# Fitting an antibody Fv to a bacterial cupin

A loop glutamine, touched by both antibody chains, stands out in this site on a cupin from Pseudomonadota. All structures and binding effects described here are computed, not observed.

Target: MALDHAQPLDIINVQPLAGKLQDVKTHSLLKTGKLQLMRLVLAADQSVPEHQVPGEITIQCLEGQAVVSTPGLSRTLGAGELMALSGGEPHALKATTAASLLVTILLNP

Starting Fv: VH: QVQLVQSGAEVKKPGASVKVSCKAFGYTFTSIYIHWVRQAPGQGLEWVGWIVIIYGIKNYAQKFQGRVTMTRDTSISTAYMELSRLRSDDTAVYYCARNRPYGLAIAIWGQGTMVTVSS VL: DIQMTQSPSSVSASVGDRVTIACRASESVRSYLNWYQQRPGKAPQLLIYAASSLQSGVPSRFSGSGSGTDFTLTINSLQPEDFATYYCQQLGSGRHTFGGGTKLEIK

Computed backbone of the complex, before any changes:
């Protein structure tokens, strides 16, 4: 059990990290039996290779800019924008600037 | 050069558990995910599950739900598969394996770990 | 989990022959289907990914086709090194499944 995880009913701060972005690594914010929230932190030009998870997922850009790629489709997300993907949908990410993203993952669907 | 090295062969009795390790060399352990695939003697390949290393998310084949646990220790670049309540039909070579840099296809396989379950 | 039916379970053929191997999924996997070759005593090796894309270093006599539920691996002009077992793998969901395998034997 990670002591830094929020619990249900806790307020989770997802504001831009701004000047602190370079000092923070990707981490989990909340994990229950069915839900995980993560802040994904990417340096400029950093990529996350193509992958899939079994559950539905949302990817929301909190700051900076990132491209979400699926087979046959790429979309650029800026701050405040999000994309949802069906369970099992392969996707990759590339930060075009330093970015942080809120990733919401449905576990054990 | 990318390489996956697995722990040695195991002999177990029915009802026991086994934990197989898979140590990665030559890449950043946290950037991709690890599959576990088994093959009983003279039989075909069977996907056991995977762990997405960067997120710690696990997904298991339905038949292994409740009996398998996949974990990782990023500080030593090692993934683990633990299979509990062993029975004789769990006798197999267990492979860990890694995807290509791009796409979902498995390109790099460990040498395999023979697990024998007998009374 | 998506069921994969692979046929035939074995085939005998001669060097120079053309061989086809089929996989059928219980529901659509779109183009998320890979093919692997396994020689005796060795770990499997990737041949085809995304139904039809040839992995680097794999001879052009190998080809894959199909989408949805029906897929085919074709080997044109068999070579001695092609006598092995072949597996399909679906990735249409977050839980993967291999076909039962096809053993290709020298006649």
């Amino acid at each position: 059990m990670a002591l830094d995880h929020a619990q249900p009913l806790d307020i989770i701060n997802v504001q831009p990290l701004a000047g602190k972005l370079q000092d923070v690594k990707t981490h989990s914010l909340l994990k229950t039996g069915k839900l995980q929230l993560m802040r994904l932190v990417l340096a400029a030009d950093q990529s996350v290779p193509e992958h899939q998870v079994p559950g539905e997922i949302t990817i929301q850009c909190l700051e900076g800019q990132a491209v979400v790629s699926t087979p046959g489709l790429s979309r650029t997300l800026g701050a405040g924008e999000l994309m949802a993907l069906s369970g099992g949908e392969p996707h990759a990410l590339k930060a075009t600037t330093a970015a942080s993203l809120l990733v919401t993952i449905l576990l054990n669907p | 050069q990318v390489q996956l090295v697995q722990s040695g062969a195991e002999v177990k009795k029915p009802g026991a558990s086994v934990k197989v390790s898979c140590k990665a060399f030559g890449y950043t352990f946290t950037s991709i995910y690890i599959h576990w695939v088994r093959q009983a003697p003279g039989q075909g390949l069977e996907w056991v599950g995977w762990i997405v290393i960067i997120y710690g998310i696990k997904n298991y084949a339905q038949k292994f739900q409740g009996r398998v646990t996949m974990t990782r220790d990023t500080s030593i670049s090692t993934a683990y598969m633990e299979l509990s309540r062993l029975r004789s039909d769990d006798t197999a070579v267990y492979y860990c394996a890694r995807n290509r840099p791009y796409g979902l296809a498995i390109a790099i396989w460990g040498q395999g770990t023979m697990v024998t379950v007998s009374s | 989990d998506i069921q994969m039916t692979q046929s035939p379970s074995s085939v005998s053929a001669s060097v120079g022959d053309r061989v086809t191997i089929a996989c059928r999924a219980s529901e659509s996997v779109r183009s998320y289907l890979n093919w692997y070759q396994q020689r005796p005593g060795k770990a499997p090796q990737l041949l085809i990914y995304a139904a039809s894309s040839l992995q680097s270093g794999v001879p052009s006599r190998f080809s894959g086709s199909g989408s949805g539920t029906d897929f085919t691996l074709t080997i044109n002009s068999l070579q001695p090194e092609d006598f092995a077992t072949y597996y399909c793998q679906q990735l249409g969901s977050g839980r993967h499944t291999f076909g039962g395998g096809t053993k290709l034997e020298i006649k």

Numbering runs sequentially along each chain, not by an antibody scheme. Binder residues carry VH or VL; unprefixed residues belong to the target.

Initially, that glutamine, Q52, lies against VH W50 and VH L104 and hydrogen-bonds to VL H96 and the VL L91 backbone. CDR-H2 reaches the hydrophobic strand residues M38, L40 and I105. Each mutant is compared with the parent sequence, the best design up to that point.

## Mutant 1

Q: Imagine the parent sequence with only VH I32Y changed. How would its affinity compare?

A: Lower affinity is predicted, so the parent stays. The CDR-H1 isoleucine only grazes P49, and the tyrosine mutant has no reliable modelled pose. So slight a contact does not explain the loss.

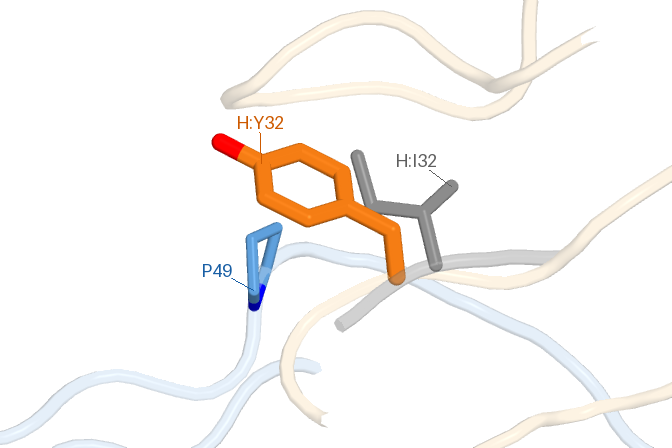
VH I32Y beside P49, with the old side chain gray, the new one orange and target residues blue. Dashes in these pictures mark polar contacts in a single prediction; the text counts only contacts that most of the models share.

## Mutant 2

Q: Is VH V52L + VL Y32V likely to strengthen binding?

A: No, the pair is predicted to weaken it and is dropped. VH V52 in CDR-H2 brushes Q52, while VL Y32 in CDR-L1 rests on P71 and P90. The mutant cannot be placed confidently, and neither substitution can be blamed alone.

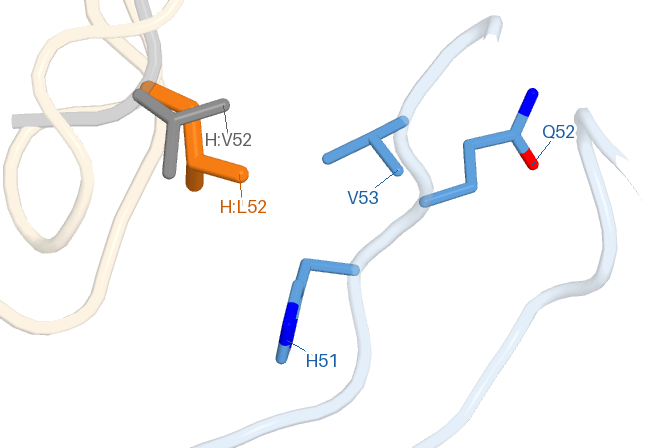
VH V52L near target H51, Q52 and V53.

## Mutant 3

Q: What is the expected binding outcome of VL Y32A?

A: Binding is expected to diminish, so tyrosine stays. Aromatic rings pack well against prolines, and alanine is probably too short to reach P71 and P90. No dependable pose is available to confirm this.

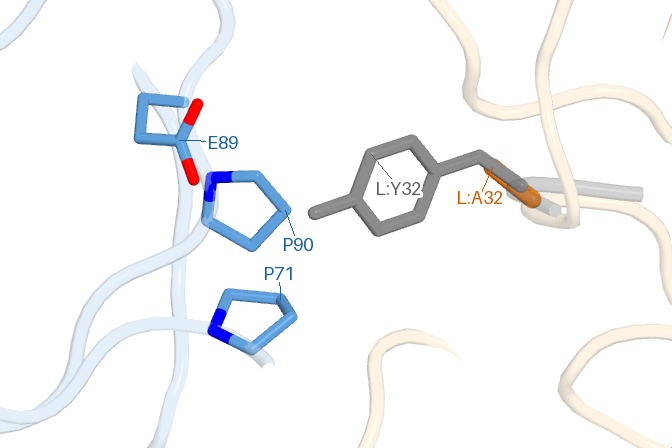
VL Y32A near target P71, E89 and P90.

## Mutant 4

Q: Is VH I57L + VL R30S enhancing, neutral or detrimental for affinity?

A: Detrimental, by prediction, and neither is kept. In the parent, VH I57 in CDR-H2 contacts I105, and VL R30 in CDR-L1 forms a salt bridge with E89. Leucine alters the branching and serine removes the charge. Either could matter, and the mutant's placement is uncertain.

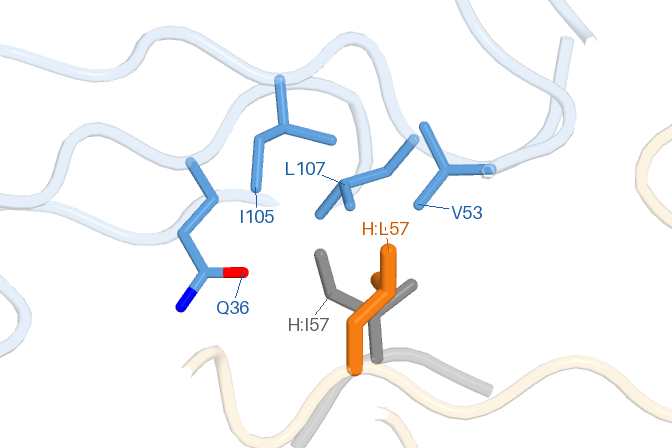
VH I57L among target Q36, V53, I105 and L107.

## Mutant 5

Q: Suppose the parent sequence receives VH G56D + VL G94T. How would affinity compare?

A: Higher affinity is predicted, and both carry forward. In CDR-L3, glycine skims P54 and G88, whereas threonine offers a side chain that settles against Q52. VH position 56 only brushes K31 before and after, so no salt bridge is evident there.

Elsewhere, VH W50 gains packing with P54, and VH Y55 meets V103 and hydrogen-bonds through its backbone to Q36. VL R30 loses its salt bridge. Closer packing may explain the gain, which belongs to the pair.

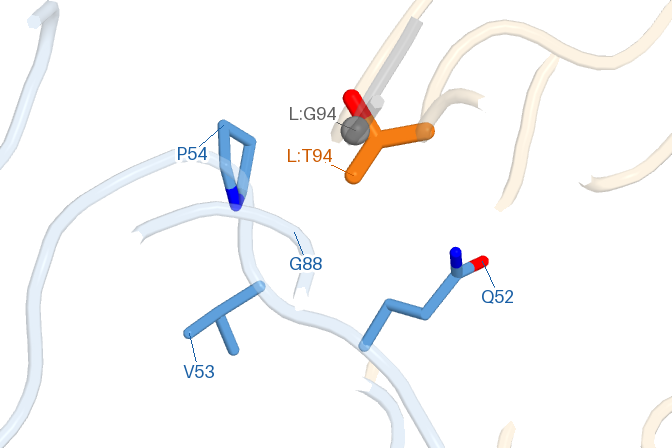
VL G94T near target Q52, V53, P54 and G88.

## Mutant 6

Q: Is VH Y33P likely to strengthen binding?

A: Yes, the prediction is stronger binding, and proline joins the parent sequence. Both residues sit against H51 from CDR-H1, and the VL L91 backbone loses its hydrogen bond to Q52. The contacts do not explain the improvement, though proline may stiffen the loop in a useful shape.

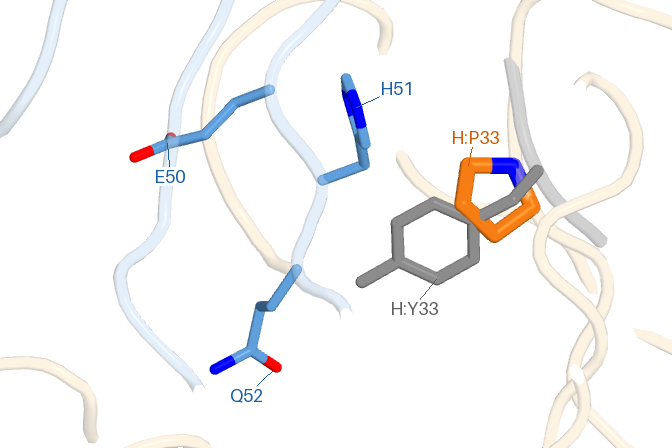
VH Y33P beside target E50, H51 and Q52.

## Mutant 7

Q: What should we expect of binding with VH S31N?

A: Modelled binding is about unchanged, so serine remains. This CDR-H1 serine lightly touches V48 and P49. Asparagine packs against P49 and hydrogen-bonds to the S47 backbone, but that bond may merely replace one with water.

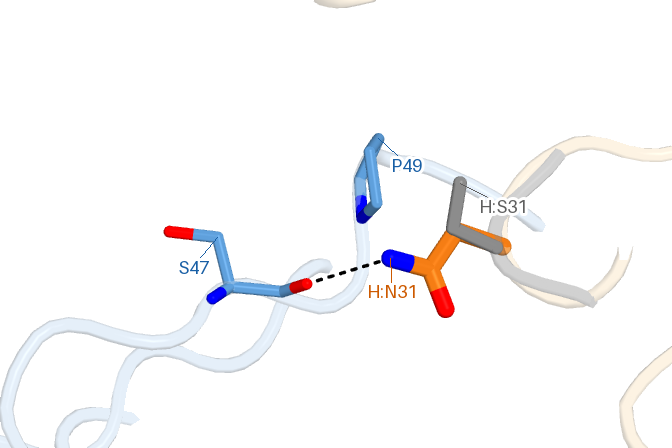
VH S31N beside target S47 and P49.

## Mutant 8

Q: How would you classify VH I54V: enhancing, neutral or detrimental?

A: Neutral for predicted affinity, and isoleucine is retained. It presses on L40 and V48 from CDR-H2, while valine, one carbon smaller, only skims these, T26 and M38. A backbone hydrogen bond appears between VH P101 and E50, possibly offsetting the looser fit.

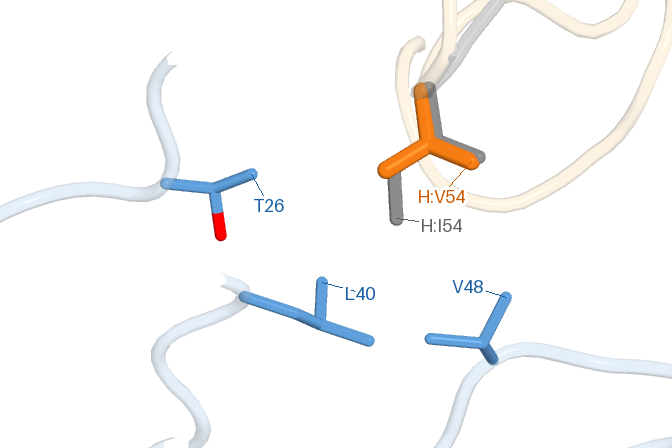
VH I54V facing target T26, L40 and V48.

## Mutant 9

Q: Picture a binder differing from the parent sequence only by VH I32F. How would affinity compare?

A: Computed affinity is higher, and phenylalanine is adopted. In this parent, isoleucine already packs against P49. Phenylalanine does too, and VH L104 gains contact with H51. A flat aromatic face may suit the proline ring. Tyrosine's poor result in mutant 1 could reflect its hydroxyl or its different surroundings, which lack VH P33.

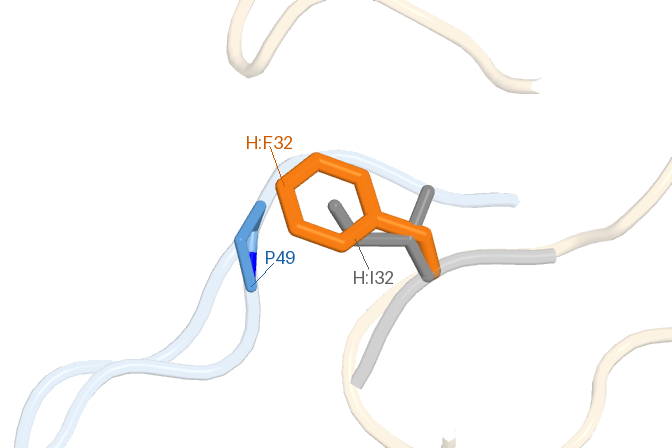
VH I32F beside target P49.

## Mutant 10

Q: Is VH I54S likely to tighten binding?

A: No, weaker binding is predicted, and isoleucine stays. Serine gives up the packing against L40 and V48 and just grazes M38. VH P33 loses H51, and VH Y55 loses V103 while gaining a backbone hydrogen bond to K31. Since valine is tolerated, this patch seems to need a nonpolar side chain.

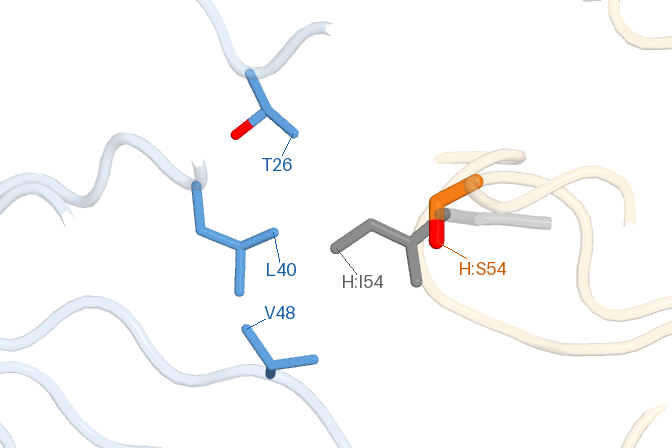
VH I54S facing target T26, L40 and V48.

## Mutant 11

Q: What is the expected binding outcome of VH Y102H?

A: Little change is expected, and the parent stands. The CDR-H3 tyrosine leans on E50, whereas histidine finds no lasting partner. VH V52 gains packing with V53 as VH L104 loses H51. The tyrosine's contact appears dispensable.

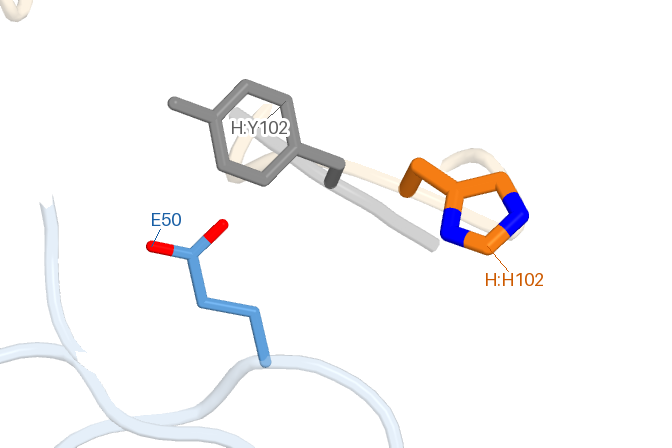
VH Y102H near target E50.

## Mutant 12

Q: Would VL Y32R be enhancing, neutral or detrimental?

A: Neutral for modelled affinity, so tyrosine remains. Arginine keeps the packing with P90 but not P71. Given the loss with alanine, a side chain long enough to reach P90 may matter more than an aromatic ring.

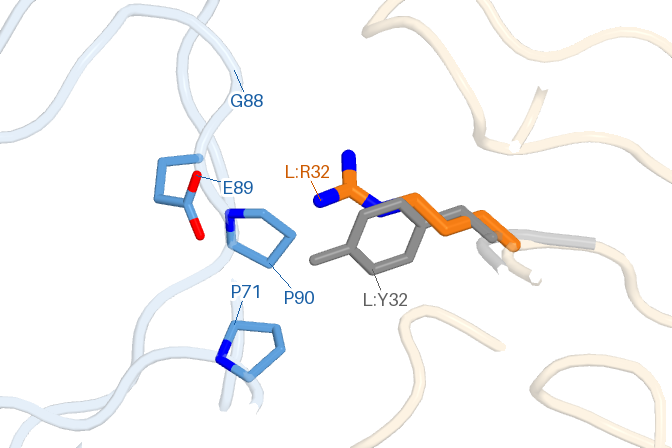
VL Y32R near target P71, G88, E89 and P90.

## Mutant 13

Q: Imagine adding VH Y55T + VH P101V to the parent sequence. How would affinity compare?

A: Far lower affinity is predicted, and both are discarded. From CDR-H2, VH Y55 covers target M38, L40, V53, I57, V103 and I105, with its backbone bonded to Q36. VH P101 in CDR-H3 shares a backbone hydrogen bond with E50.

Threonine is probably too small for that hydrophobic surface, and valine may loosen CDR-H3. The mutant has no trustworthy pose, and the two effects cannot be separated.

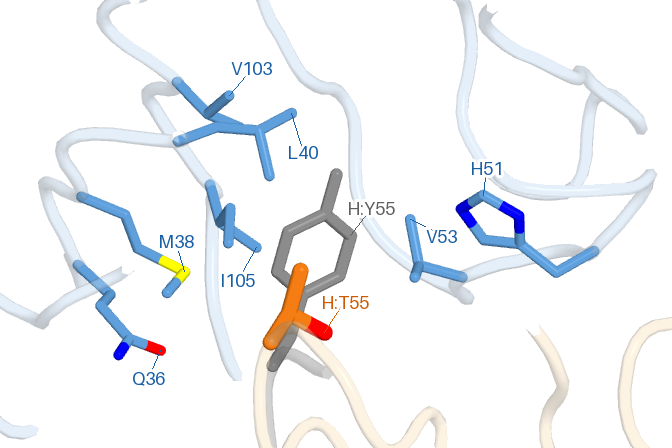
VH Y55T among target Q36, M38, L40, V53, V103 and I105.

## Mutant 14

Q: Is VH P33G likely to strengthen binding?

A: No, computed binding weakens, so proline stays. Glycine makes no stable target contact, and although VH W50, VH V52 and VH Y55 take over the packing with H51, they do not compensate. With proline ahead of both tyrosine and glycine, a compact, rigid residue seems preferred.

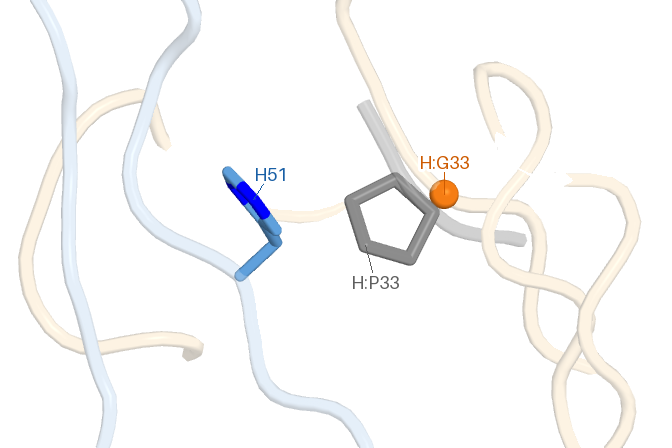
VH P33G beside target H51.

## Mutant 15

Q: What binding outcome is expected from VH F32Y + VL L91S?

A: Improved binding is predicted, and both enter the parent sequence. VH Y32 preserves the packing with P49, and VL S91 in CDR-L3, like leucine, only brushes Q52. New hydrogen bonds link VL Y32 to E50 and the VL S93 backbone to Q52, while VL T94 loses P54.

The smaller serine may let the VL loops settle, but neither substitution is tested alone here. The contrast with mutant 1 suggests that the value of VH Y32 depends on its surroundings.

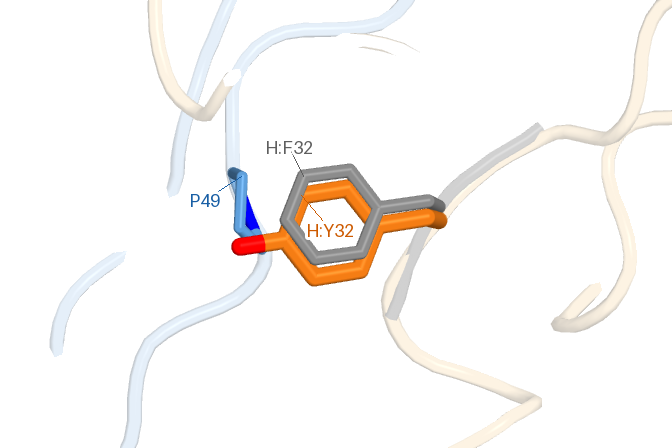
VH F32Y beside target P49.

## Mutant 16

Q: Classify VH V52G + VH R100P: enhancing, neutral or detrimental?

A: Strongly detrimental to predicted affinity, so the parent stands. Glycine loses valine's light contacts with H51 and Q52. VH position 100, in CDR-H3, has no steady target partner as either residue.

Nearby, VH P33 loses H51, and VH I54 loses L40 and V48. The backbones of VH Y55 and VH D56 now hydrogen-bond to K31, and VH I57 meets P54, suggesting that CDR-H2 shifts.

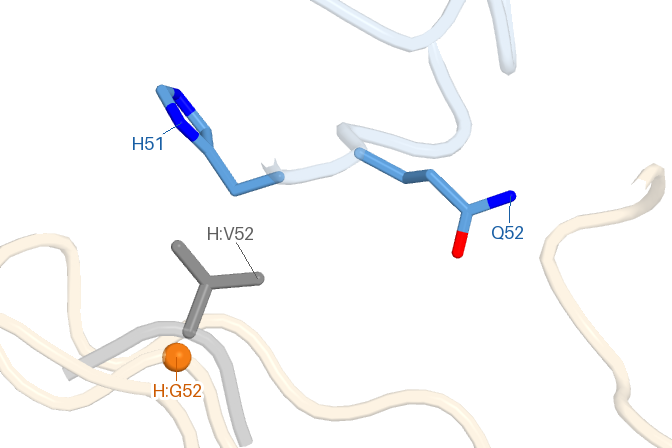
VH V52G near target H51 and Q52.

## Mutant 17

Q: If only VH Y102T distinguishes a binder from the parent sequence, how would affinity compare?

A: Comparable affinity is predicted, and tyrosine is retained. Its ring lies against E50 and A92, whereas threonine scarcely reaches E50. As with histidine, losing this packing seems to cost little.

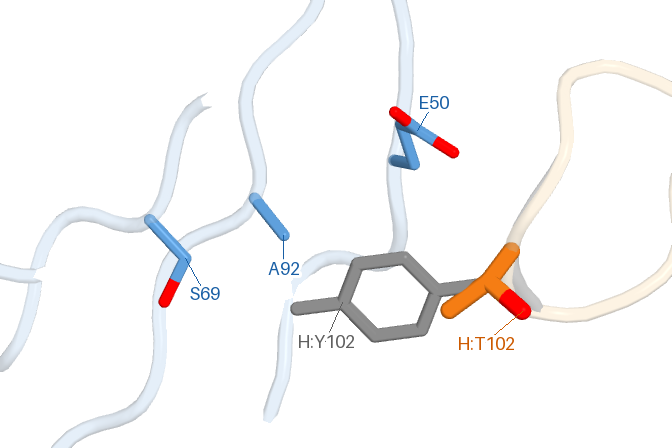
VH Y102T near target E50, S69 and A92.

## Mutant 18

Q: Is VH V52G alone likely to strengthen binding?

A: No, it is predicted to weaken binding, and valine stays. The light contacts with H51 and Q52 vanish, and the changes of mutant 16 recur, including the lost packing by VH P33 and VH I54. Valine probably braces these neighbors. The larger loss in mutant 16 suggests that VH R100P adds a penalty, at least alongside this glycine.

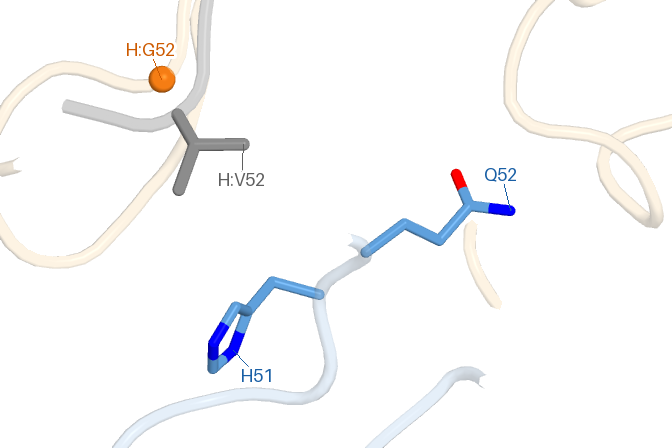
VH V52G beside target H51 and Q52.

## The final design

Mutant 15 is the best overall, with far better predicted binding than the start and a confidently modelled interface. Relative to the start, it carries VH I32Y + VH Y33P + VH G56D + VL L91S + VL G94T.

Final Fv: VH: QVQLVQSGAEVKKPGASVKVSCKAFGYTFTSYPIHWVRQAPGQGLEWVGWIVIIYDIKNYAQKFQGRVTMTRDTSISTAYMELSRLRSDDTAVYYCARNRPYGLAIAIWGQGTMVTVSS VL: DIQMTQSPSSVSASVGDRVTIACRASESVRSYLNWYQQRPGKAPQLLIYAASSLQSGVPSRFSGSGSGTDFTLTINSLQPEDFATYYCQQSGSTRHTFGGGTKLEIK

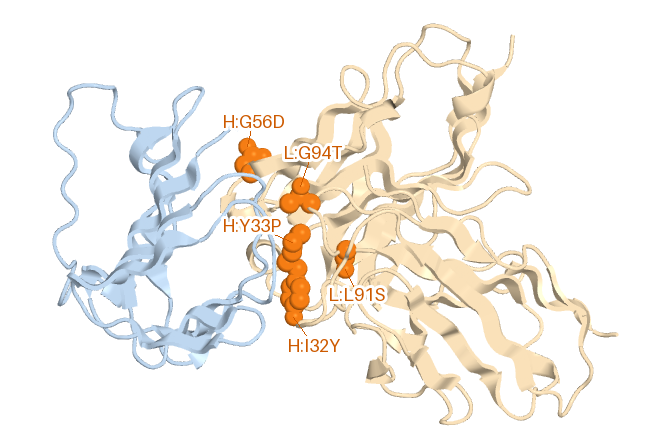
The final complex, with the target pale blue, the binder pale orange and side chains that differ from the start as orange spheres.

## What this target wants

The predictions favor hydrophobic cover for the target's strands: a large aromatic at VH 55, isoleucine or valine at VH 54, and a supporting valine at VH 52. VH I57 extends the cover to I105 and L107. The evidence for VH 55 and VH 57 rests on contacts and paired substitutions.

Along the target's loops, they favor proline at VH 33 against H51, an accompanying aromatic at VH 32 against P49, and a long side chain at VL 32 against P90. In the final model, the VH P101 and VH G103 backbones hydrogen-bond to E50, and VL R30 again pairs with E89. Q52 receives packing from VH L104 and VL T94 and hydrogen bonds from VL H96 and the VL S93 backbone.

VH 31 and VH 102 tolerate the alternatives tried. The predictions disfavor glycine at VH 33 or VH 52, serine at VH 54, alanine at VL 32, and especially the pairs VH Y55T + VH P101V and VH V52G + VH R100P.